# Tuning an antibody Fv against a BrnT family toxin

The target was a BrnT family toxin from Hyphomicrobium, possibly a single domain of the protein: MGPAKAATNVVRHGVTFERAKDVFVDQKAIEALDESSSDEERWRILGRSSAGILMVVYTERRGRIRIISARMADKRERKTYLEQE

The starting binder was an antibody Fv: VH: DVQLQESGPSLVKPSQTLSLTCSVTGDSVTSDAWSWIRKFPGNRLEYMGYVSGSGSAYYNPSLKSRISITRDTSKNQYYLDLNSVTTEDTATYYCANAALRYWGQGTLVTVSA VL: DIVLTQSPATLSVTPGNSVSLSCRASQSVSFFLHWYQQKSHESPRLLIKYARVLMSGIPSRFRGRGRGTRFRLSINSVETEDFGMYFCQQKFSRNWTFGGGTKLEIK

This is the structural model for those sequences.
Amino acid sequence: MGPAKAATNVVRHGVTFERAKDVFVDQKAIEALDESSSDEERWRILGRSSAGILMVVYTERRGRIRIISARMADKRERKTYLEQE
Amino acid sequence: DVQLQESGPSLVKPSQTLSLTCSVTGDSVTSDAWSWIRKFPGNRLEYMGYVSGSGSAYYNPSLKSRISITRDTSKNQYYLDLNSVTTEDTATYYCANAALRYWGQGTLVTVSA
Amino acid sequence: DIVLTQSPATLSVTPGNSVSLSCRASQSVSFFLHWYQQKSHESPRLLIKYARVLMSGIPSRFRGRGRGTRFRLSINSVETEDFGMYFCQQKFSRNWTFGGGTKLEIK
């Protein structure tokens, strides 16, 4: 999680990587494999944060979660998350 | 709700190919990656591999020469083919999504002459 | 391969007592350690993800702890529906592996 990547995500999506981490402790978060073909799995996690329901794309590298992007959930994603309640 | 159901033969002869189908409802096979897991007698679990939504696959290295995991998007199904089976492949086979959150009921496959 | 060693292999307990199950990894898996319950004739059920996060619908008497190589699952005041097998599982490294399991049975 580099400083330049975090700053770019805030500019593009309005969501900080610090708030994106909330999804990993969300009991109701929904995870799916986003794509994998080379040497890593890329995951989507849809979960609640202090900024609302987020869609976060991440991978694991060297024992750490590397957040690739984070954005607010769209209408369909938000509906999916809320229907499980 | 995502639901998964395994189907296929319960008895396979040594040296044959074990072929199983997993039917997925409540989600598209293109929206996640889909796994096969097996449980041997004695309760040992082994992760076998997955096929991604785009059709790429990952296989457990111990099975790599014998295993194929594929999917059919029009039927919303994915498949396990395990070649050249022996009695040591006798197990309960489960389908599951990549996060291992949703599981099928499991199907016992016995490999016996 | 990352080997997950679960202990004890069998744990006998009277309902109402508390238990703790151990999972030890042969190398660090950070927090990418998950716990599953499997009752007789049922499929595995995800209880705890990322070592500590209890899945929705799982009773609060279950608790996960640990990071790195040493993990524990505790059950406060075991109930009769808790008997069965418990497995830890790592998704830190691609050859994803399960522990050998702990059988929780009535004493």

The site had two main parts. The heavy chain (HC) sat over the target's strand residues A32, L33, W43 and R44 and reached the loop carrying S36 and E41. The light chain (LC) covered F24 and V25 on a helix, the loop after them, and a patch including E31, Y58, E60, G63 and I65, while its CDR-L3 also met E41 and W43.

Binder residues carry HC or LC and are numbered sequentially along each chain, not by an antibody scheme; residues without a prefix belong to the target. All structures and binding changes here came from a model's prediction of each variant's interface, and none was measured. Each round was built on and compared with the best design so far, the current lead.

## Round 1: LC K49R + LC V53P

LC K49, a framework residue, hydrogen-bonded to the backbone of D26, and LC V53 in CDR-L2 lay against V25 and Q27. As a result of these substitutions, predicted affinity was lost. The arginine reached the backbone of D26, Q27 and A29, but the proline kept only V25. The extra hydrogen bonds may not have compensated for a stiffer loop and the missing Q27 contact.

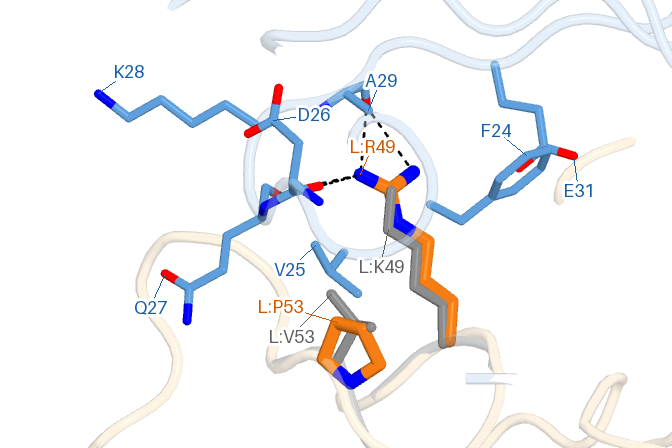
LC K49R + LC V53P near target V25, D26, Q27 and A29, with old side chains gray, new ones orange and target residues blue. Each close-up shows one of several predicted models, with close polar atoms joined by dashes; the text follows the consensus of the predictions, so the two can differ.

## Round 2: HC Y50W + LC F32Y

HC Y50 in CDR-H2 rested on L33, S36 and E41 and hydrogen-bonded to E41, while LC F32 in CDR-L1 touched E60 and I65. The resulting Fv was predicted to be a far looser binder than the current lead. It could not be placed reliably on the target. Both side chains grew and tryptophan lacks the hydroxyl that suited E41, but either substitution could have been responsible.

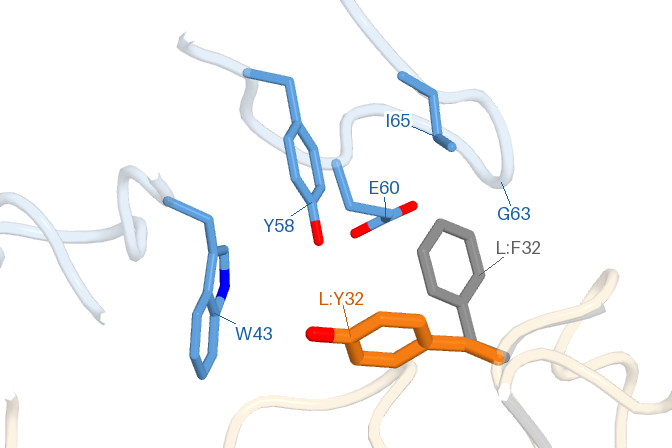
LC F32Y laid onto the earlier pose, near target Y58, E60 and I65.

## Round 3: LC F31Y + LC Y50W

LC F31 leaned on I65. LC Y50 in CDR-L2 contacted F24 and E31 and hydrogen-bonded to E31 and Y58. The variant was expected to bind about as well as the lead, which was kept. LC Y31 added a hydrogen bond to the I65 backbone, and LC W50 exchanged the tyrosine's polar contacts for a broad fit against F24, I45, Y58 and I65. This suggested that hydrophobic burial could substitute for those hydrogen bonds.

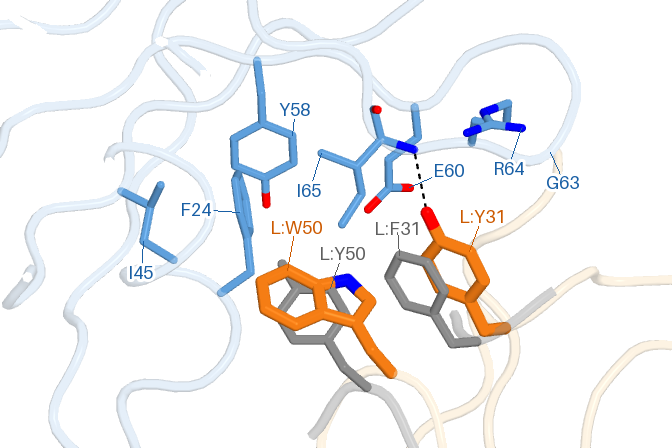
LC Y50W + LC F31Y near target F24, I45, Y58 and I65.

## Round 4: LC S30L + LC F92I

LC S30 in CDR-L1 sat against G63 and hydrogen-bonded to its backbone, and LC F92 in CDR-L3 touched E60 and G63. With both substitutions, the modelled complex was less stable. The leucine moved to I65 and the isoleucine kept only E60, so neither held G63. A bulky hydrocarbon may be a poor partner for the exposed backbone of that loop, although the pair left the cause open.

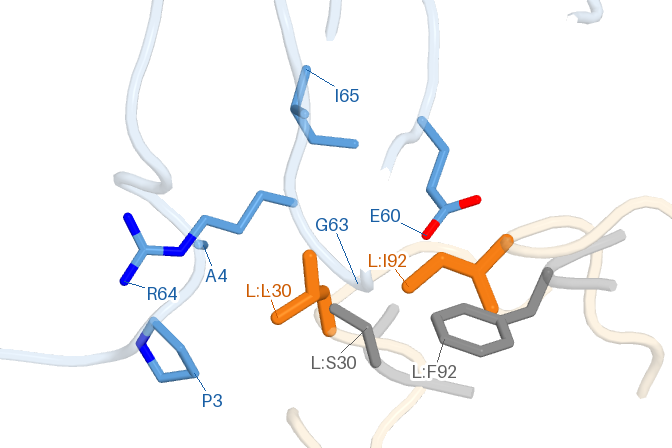
LC S30L + LC F92I near target E60, G63 and I65.

## Round 5: HC S54A + LC S30A

HC S54 in CDR-H2 had no consistent contact with the target, whereas LC S30 had its hydrogen bond to G63. The variant showed essentially unchanged predicted binding and was not adopted. HC A54 stayed clear, and LC A30 still touched G63 without the bond. The serine's hydrogen bond was therefore probably worth little.

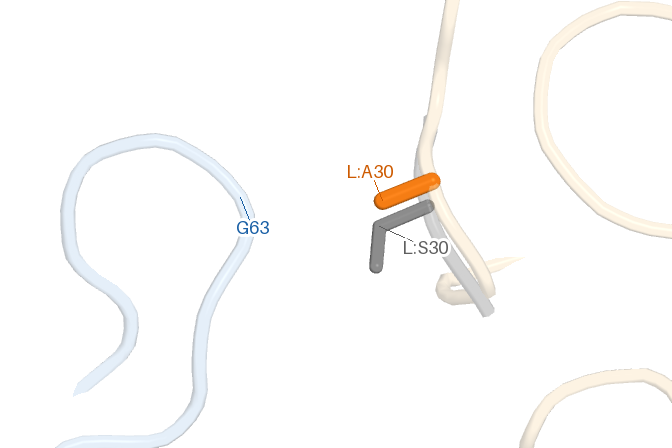
LC S30A beside target G63.

## Round 6: LC S30F + LC L54F

LC S30 was still bonded to G63, and LC L54 in CDR-L2 only grazed Q27. These substitutions cost a great deal of predicted affinity. LC F30 hardly reached G63, while LC F54 made a main-chain hydrogen bond to Q27. Neighbouring LC F31 and LC F32 picked up F24 but lost I65 and E60, respectively. As in round 4, a large hydrophobic residue at LC 30 may have disturbed CDR-L1.

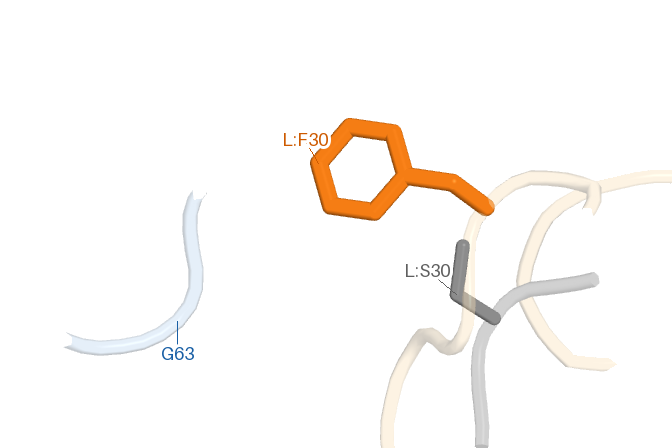
LC S30F beside target G63.

## Round 7: HC S31K + HC Y50S

HC S31 in CDR-H1 hydrogen-bonded through its main chain to R44, and HC Y50 spanned L33, S36 and E41. This pair gave a much looser predicted binder than the current lead, with no dependable placement on the target. Serine is probably too short to replace the tyrosine, and lysine would bring positive charge near R44. Either could account for the loss.

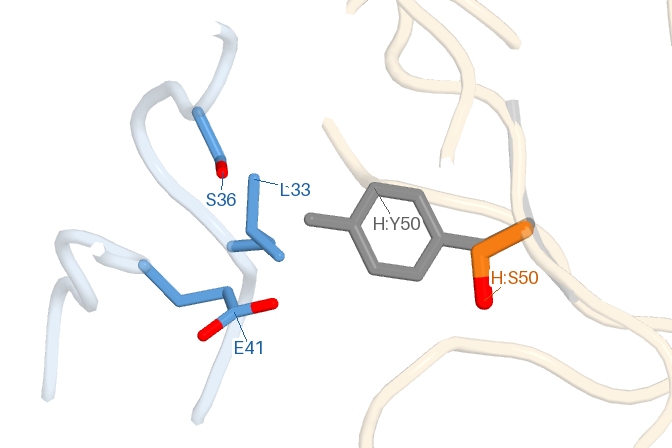
HC Y50S laid onto the earlier pose, near target L33, S36 and E41.

## Round 8: HC S52T + LC F92L

HC S52 in CDR-H2 only brushed L33 and S36, and LC F92 lay on E60 and G63. The variant was predicted to leave the Fv better able to bind, and it became the current lead. HC T52 remained marginal, LC L92 kept E60 alone, and LC W96 lost its packing against E41. The contacts did not explain the gain, and neither substitution could be given the credit.

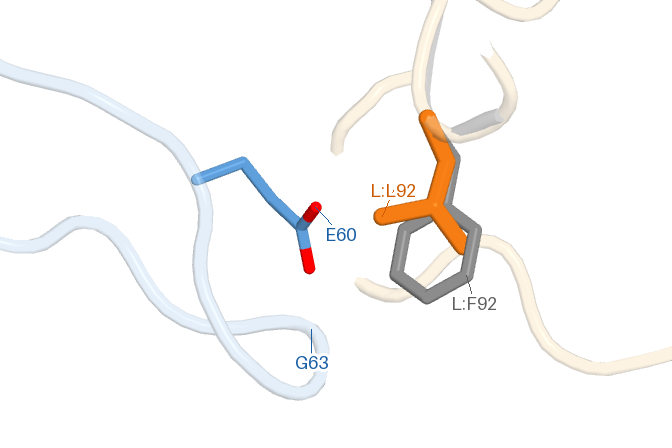
LC F92L near target E60 and G63.

## Round 9: LC F32G + LC Y50F

LC F32 covered E60 and I65, and LC Y50 touched F24 while bonding to E31 and Y58. With these substitutions the complex was computed to be more stable, and both were carried forward. The glycine made little contact, LC F50 settled on F24 and I65, and LC F31 also reached F24, while LC S30 let go of G63. Removing one ring plausibly let the other two close on the hydrophobic patch, though the substitutions were not separated.

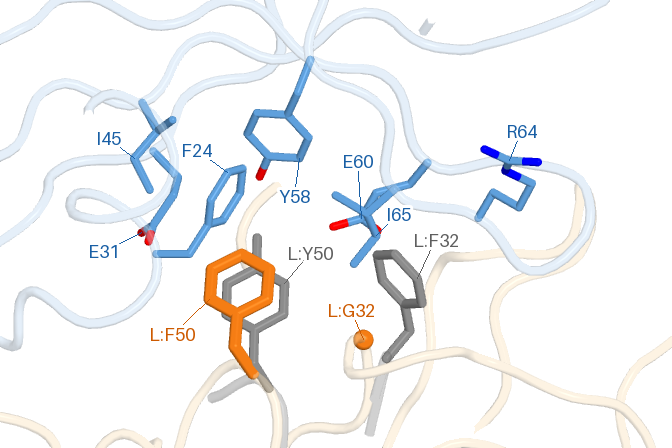
LC Y50F + LC F32G near target F24, E31, Y58, E60 and I65.

## Round 10: LC S30D

In the new lead, LC S30 was only just within reach of G63. The LC S30D variant showed improved predicted binding and took over as the current lead. The aspartate made a main-chain hydrogen bond with the G63 backbone, bonded to the I65 backbone and packed against R64 and I65. A short carboxylate can accept hydrogen bonds from backbone amides, and the positive charge of R64 probably helped. Across the interface, HC T52 and HC S54 gained hydrogen bonds to E35.

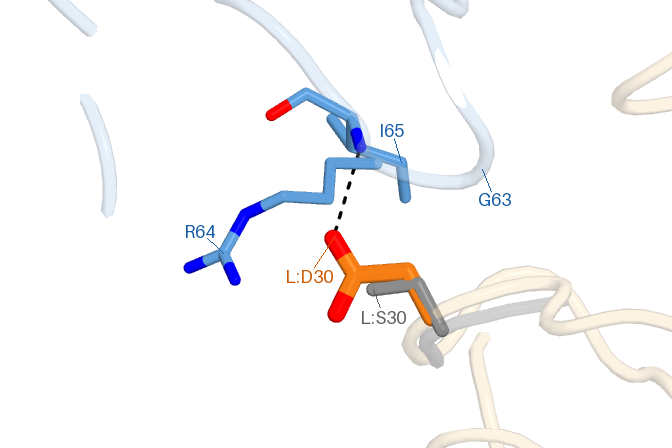
LC S30D near target G63, R64 and I65.

## Round 11: LC D30E

LC D30 held the stretch from G63 to I65. As a result of LC D30E, predicted affinity fell. Glutamate kept R64 and the bond to the I65 backbone, but lost the G63 bond and the packing on I65. LC S28 also lost its bond to G63. Since the charge was the same, the extra methylene was likely too long for this geometry.

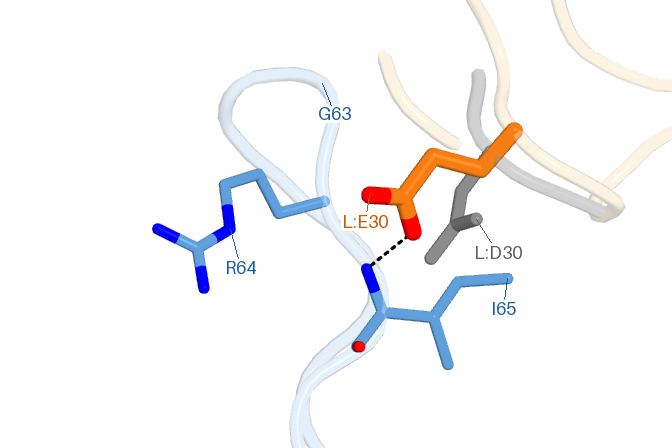
LC D30E near target G63, R64 and I65.

## Round 12: LC L54N + LC S93N

LC L54 by then had a main-chain hydrogen bond to Q27, and LC S93 in CDR-L3 skimmed E60. The resulting Fv was predicted to bind about as tightly as the current lead, which stayed in place. LC N54 kept the main-chain bond, and LC N93 bonded to E41 and E60. However, HC D32 lost A32 and L33, so gains and losses may have cancelled.

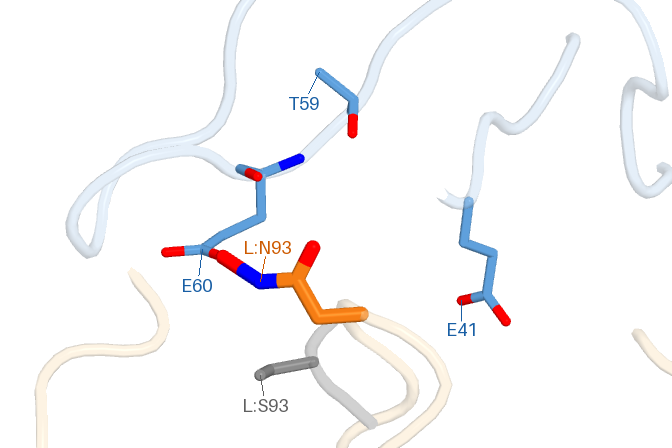
LC S93N near target E41, T59 and E60.

## Round 13: LC F50Y + LC W96P

LC F50 was nestled among F24, I45, Y58 and I65. LC W96 in CDR-L3 lay against E41 and W43 and hydrogen-bonded to E41. The variant was expected to be far less able to bind. The tyrosine regained its bonds to E31 and Y58 but lost packing on I45 and Y58, and the proline made no lasting contact. Earlier leads had tolerated LC Y50, so losing the tryptophan was the likelier cause.

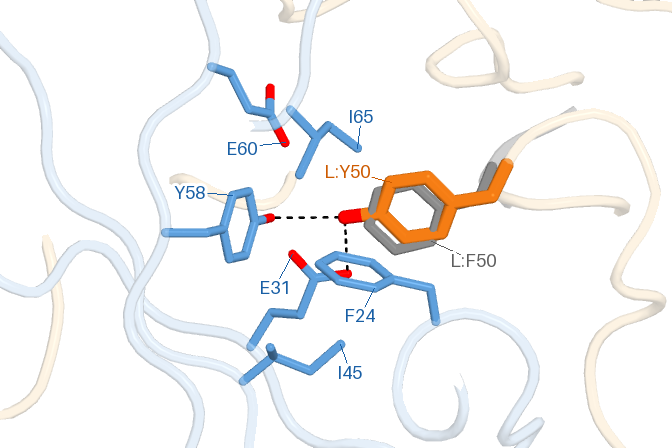
LC F50Y near target F24, E31, I45, Y58 and I65.

## Round 14: LC F50V

LC F50 still filled the patch formed by F24, I45, Y58 and I65. With valine there, the complex was predicted to be much less stable, and no convincing binding mode emerged. Tyrosine, tryptophan and phenylalanine had all been accommodated, so the site seemed to need the size and flat face of a ring as well as hydrophobicity.

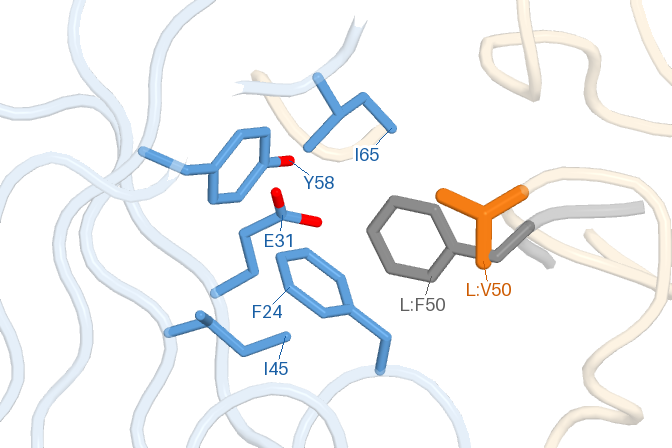
LC F50V laid onto the earlier pose, near target F24, I45, Y58 and I65.

## Round 15: HC Y50L + LC V53I

HC Y50 touched L33 and E41 and bonded to E41, while LC V53 rested on V25 and Q27. The variant showed sharply reduced predicted binding. The isoleucine kept the valine's contacts, but the leucine held only L33, and HC D32 and HC T52 lost contacts too. That pointed to the tyrosine, whose ring and hydroxyl could serve hydrophobic L33 and acidic E41 at once.

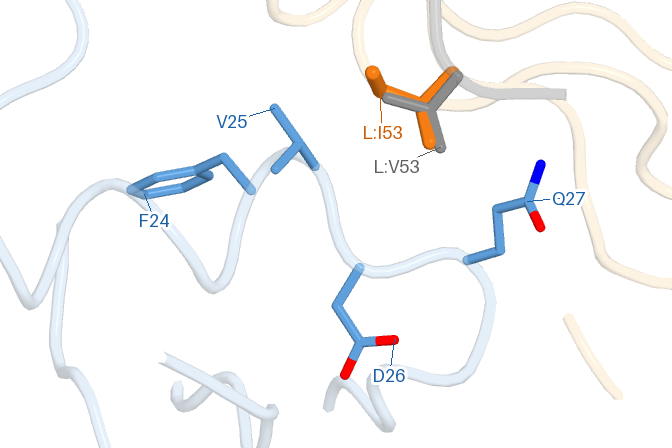
LC V53I near target V25, D26 and Q27.

## Round 16: LC F31I + LC V53L

LC F31 bridged F24 and I65, and LC V53 sat on V25 and Q27. These substitutions brought a large loss of predicted affinity. The isoleucine no longer reached F24. The leucine added D26, but LC K49 lost its bonds to the D26 and Q27 backbone. Both a thinner aromatic cluster and crowding of that loop were plausible causes.

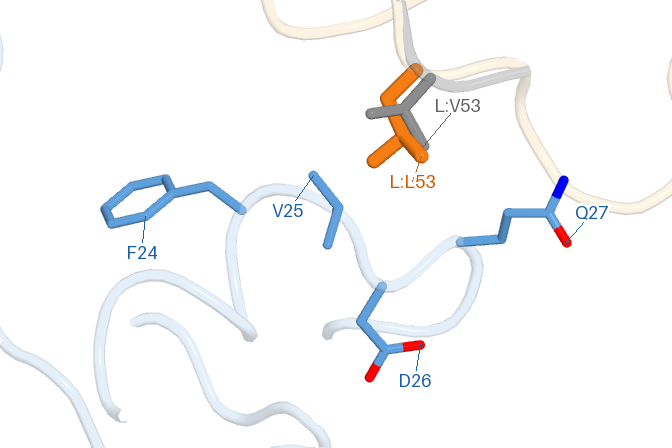
LC V53L near target V25, D26 and Q27.

## Round 17: HC D32N + LC S56T

HC D32 in CDR-H1 touched A32 and bonded to the L33 backbone, and LC S56 in CDR-L2 lay at the fringe of Q27 and K28. The result was predicted to be about as tight a binder as the current lead and was not taken forward. The asparagine merely brushed A32, and the threonine stayed peripheral. The aspartate's hydrogen bond appeared dispensable, or was offset by new contacts such as that of LC K91 with W43.

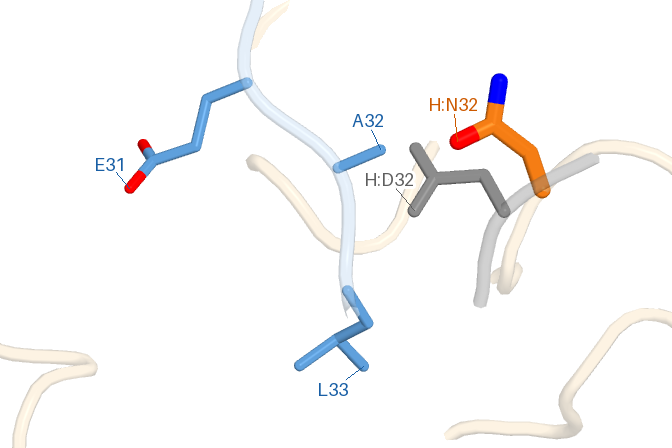
HC D32N near target E31, A32 and L33.

## Round 18: HC A98P

HC A98 in CDR-H3 sat against W43. The proline variant was predicted to leave the Fv less able to bind. It kept W43 and added L33, so the contacts did not account for the decline. Proline may have strained the backbone of this short loop.

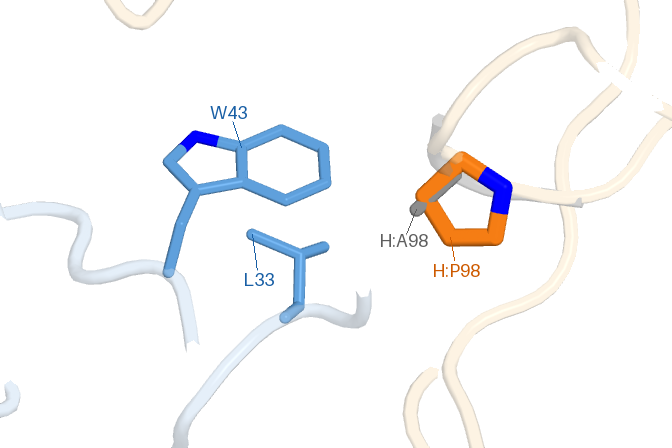
HC A98P near target L33 and W43.

## The best design

The lead from round 10 was the best overall: VH: DVQLQESGPSLVKPSQTLSLTCSVTGDSVTSDAWSWIRKFPGNRLEYMGYVTGSGSAYYNPSLKSRISITRDTSKNQYYLDLNSVTTEDTATYYCANAALRYWGQGTLVTVSA VL: DIVLTQSPATLSVTPGNSVSLSCRASQSVDFGLHWYQQKSHESPRLLIKFARVLMSGIPSRFRGRGRGTRFRLSINSVETEDFGMYFCQQKLSRNWTFGGGTKLEIK

It carried HC S52T + LC S30D + LC F32G + LC Y50F + LC F92L. It was predicted to bind far better than the starting Fv, with a confidently modelled interface.

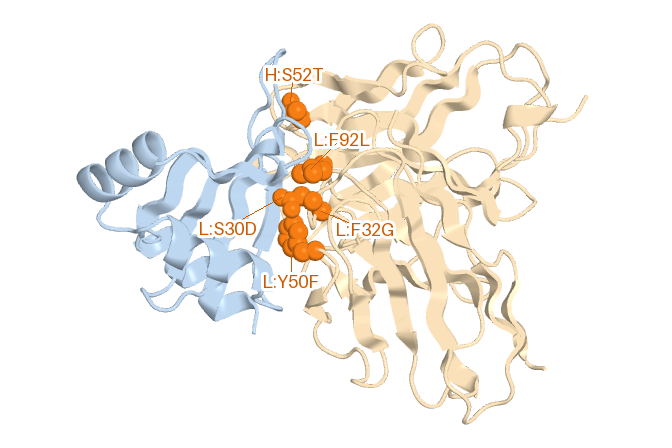
The final complex, with the target pale blue, the binder pale orange and side chains that differ from the start as orange spheres.

## What this target wants from a binder

The predictions favored aromatic rings on the patch of F24, I45, Y58 and I65, supplied by LC F50 and probably helped by LC F31, with glycine at LC 32 apparently leaving them room. At the G63 to I65 turn they favored a short acid, LC D30. These preferences had the clearest support at LC 50 and LC 30, where single substitutions were tested.

On the other side, they favored keeping HC Y50 across L33 and E41 and LC W96 across E41 and W43, each a ring with a hydrogen-bond donor. Every replacement at those positions fared far worse, though always in a pair. LC R94 and LC K91 formed salt bridges with E41 and E31, but were never varied. Leucine at LC 92 and threonine at HC 52 were favored together.

The predictions argued against valine at LC 50, glutamate at LC 30 and proline at HC 98. Less certainly, they argued against bulky hydrophobic residues at LC 30 and against disturbing LC K49 and LC V53 along V25 to Q27. Added contacts alone were a poor guide, and the favored side chains were those whose size and shape fitted their part of the site.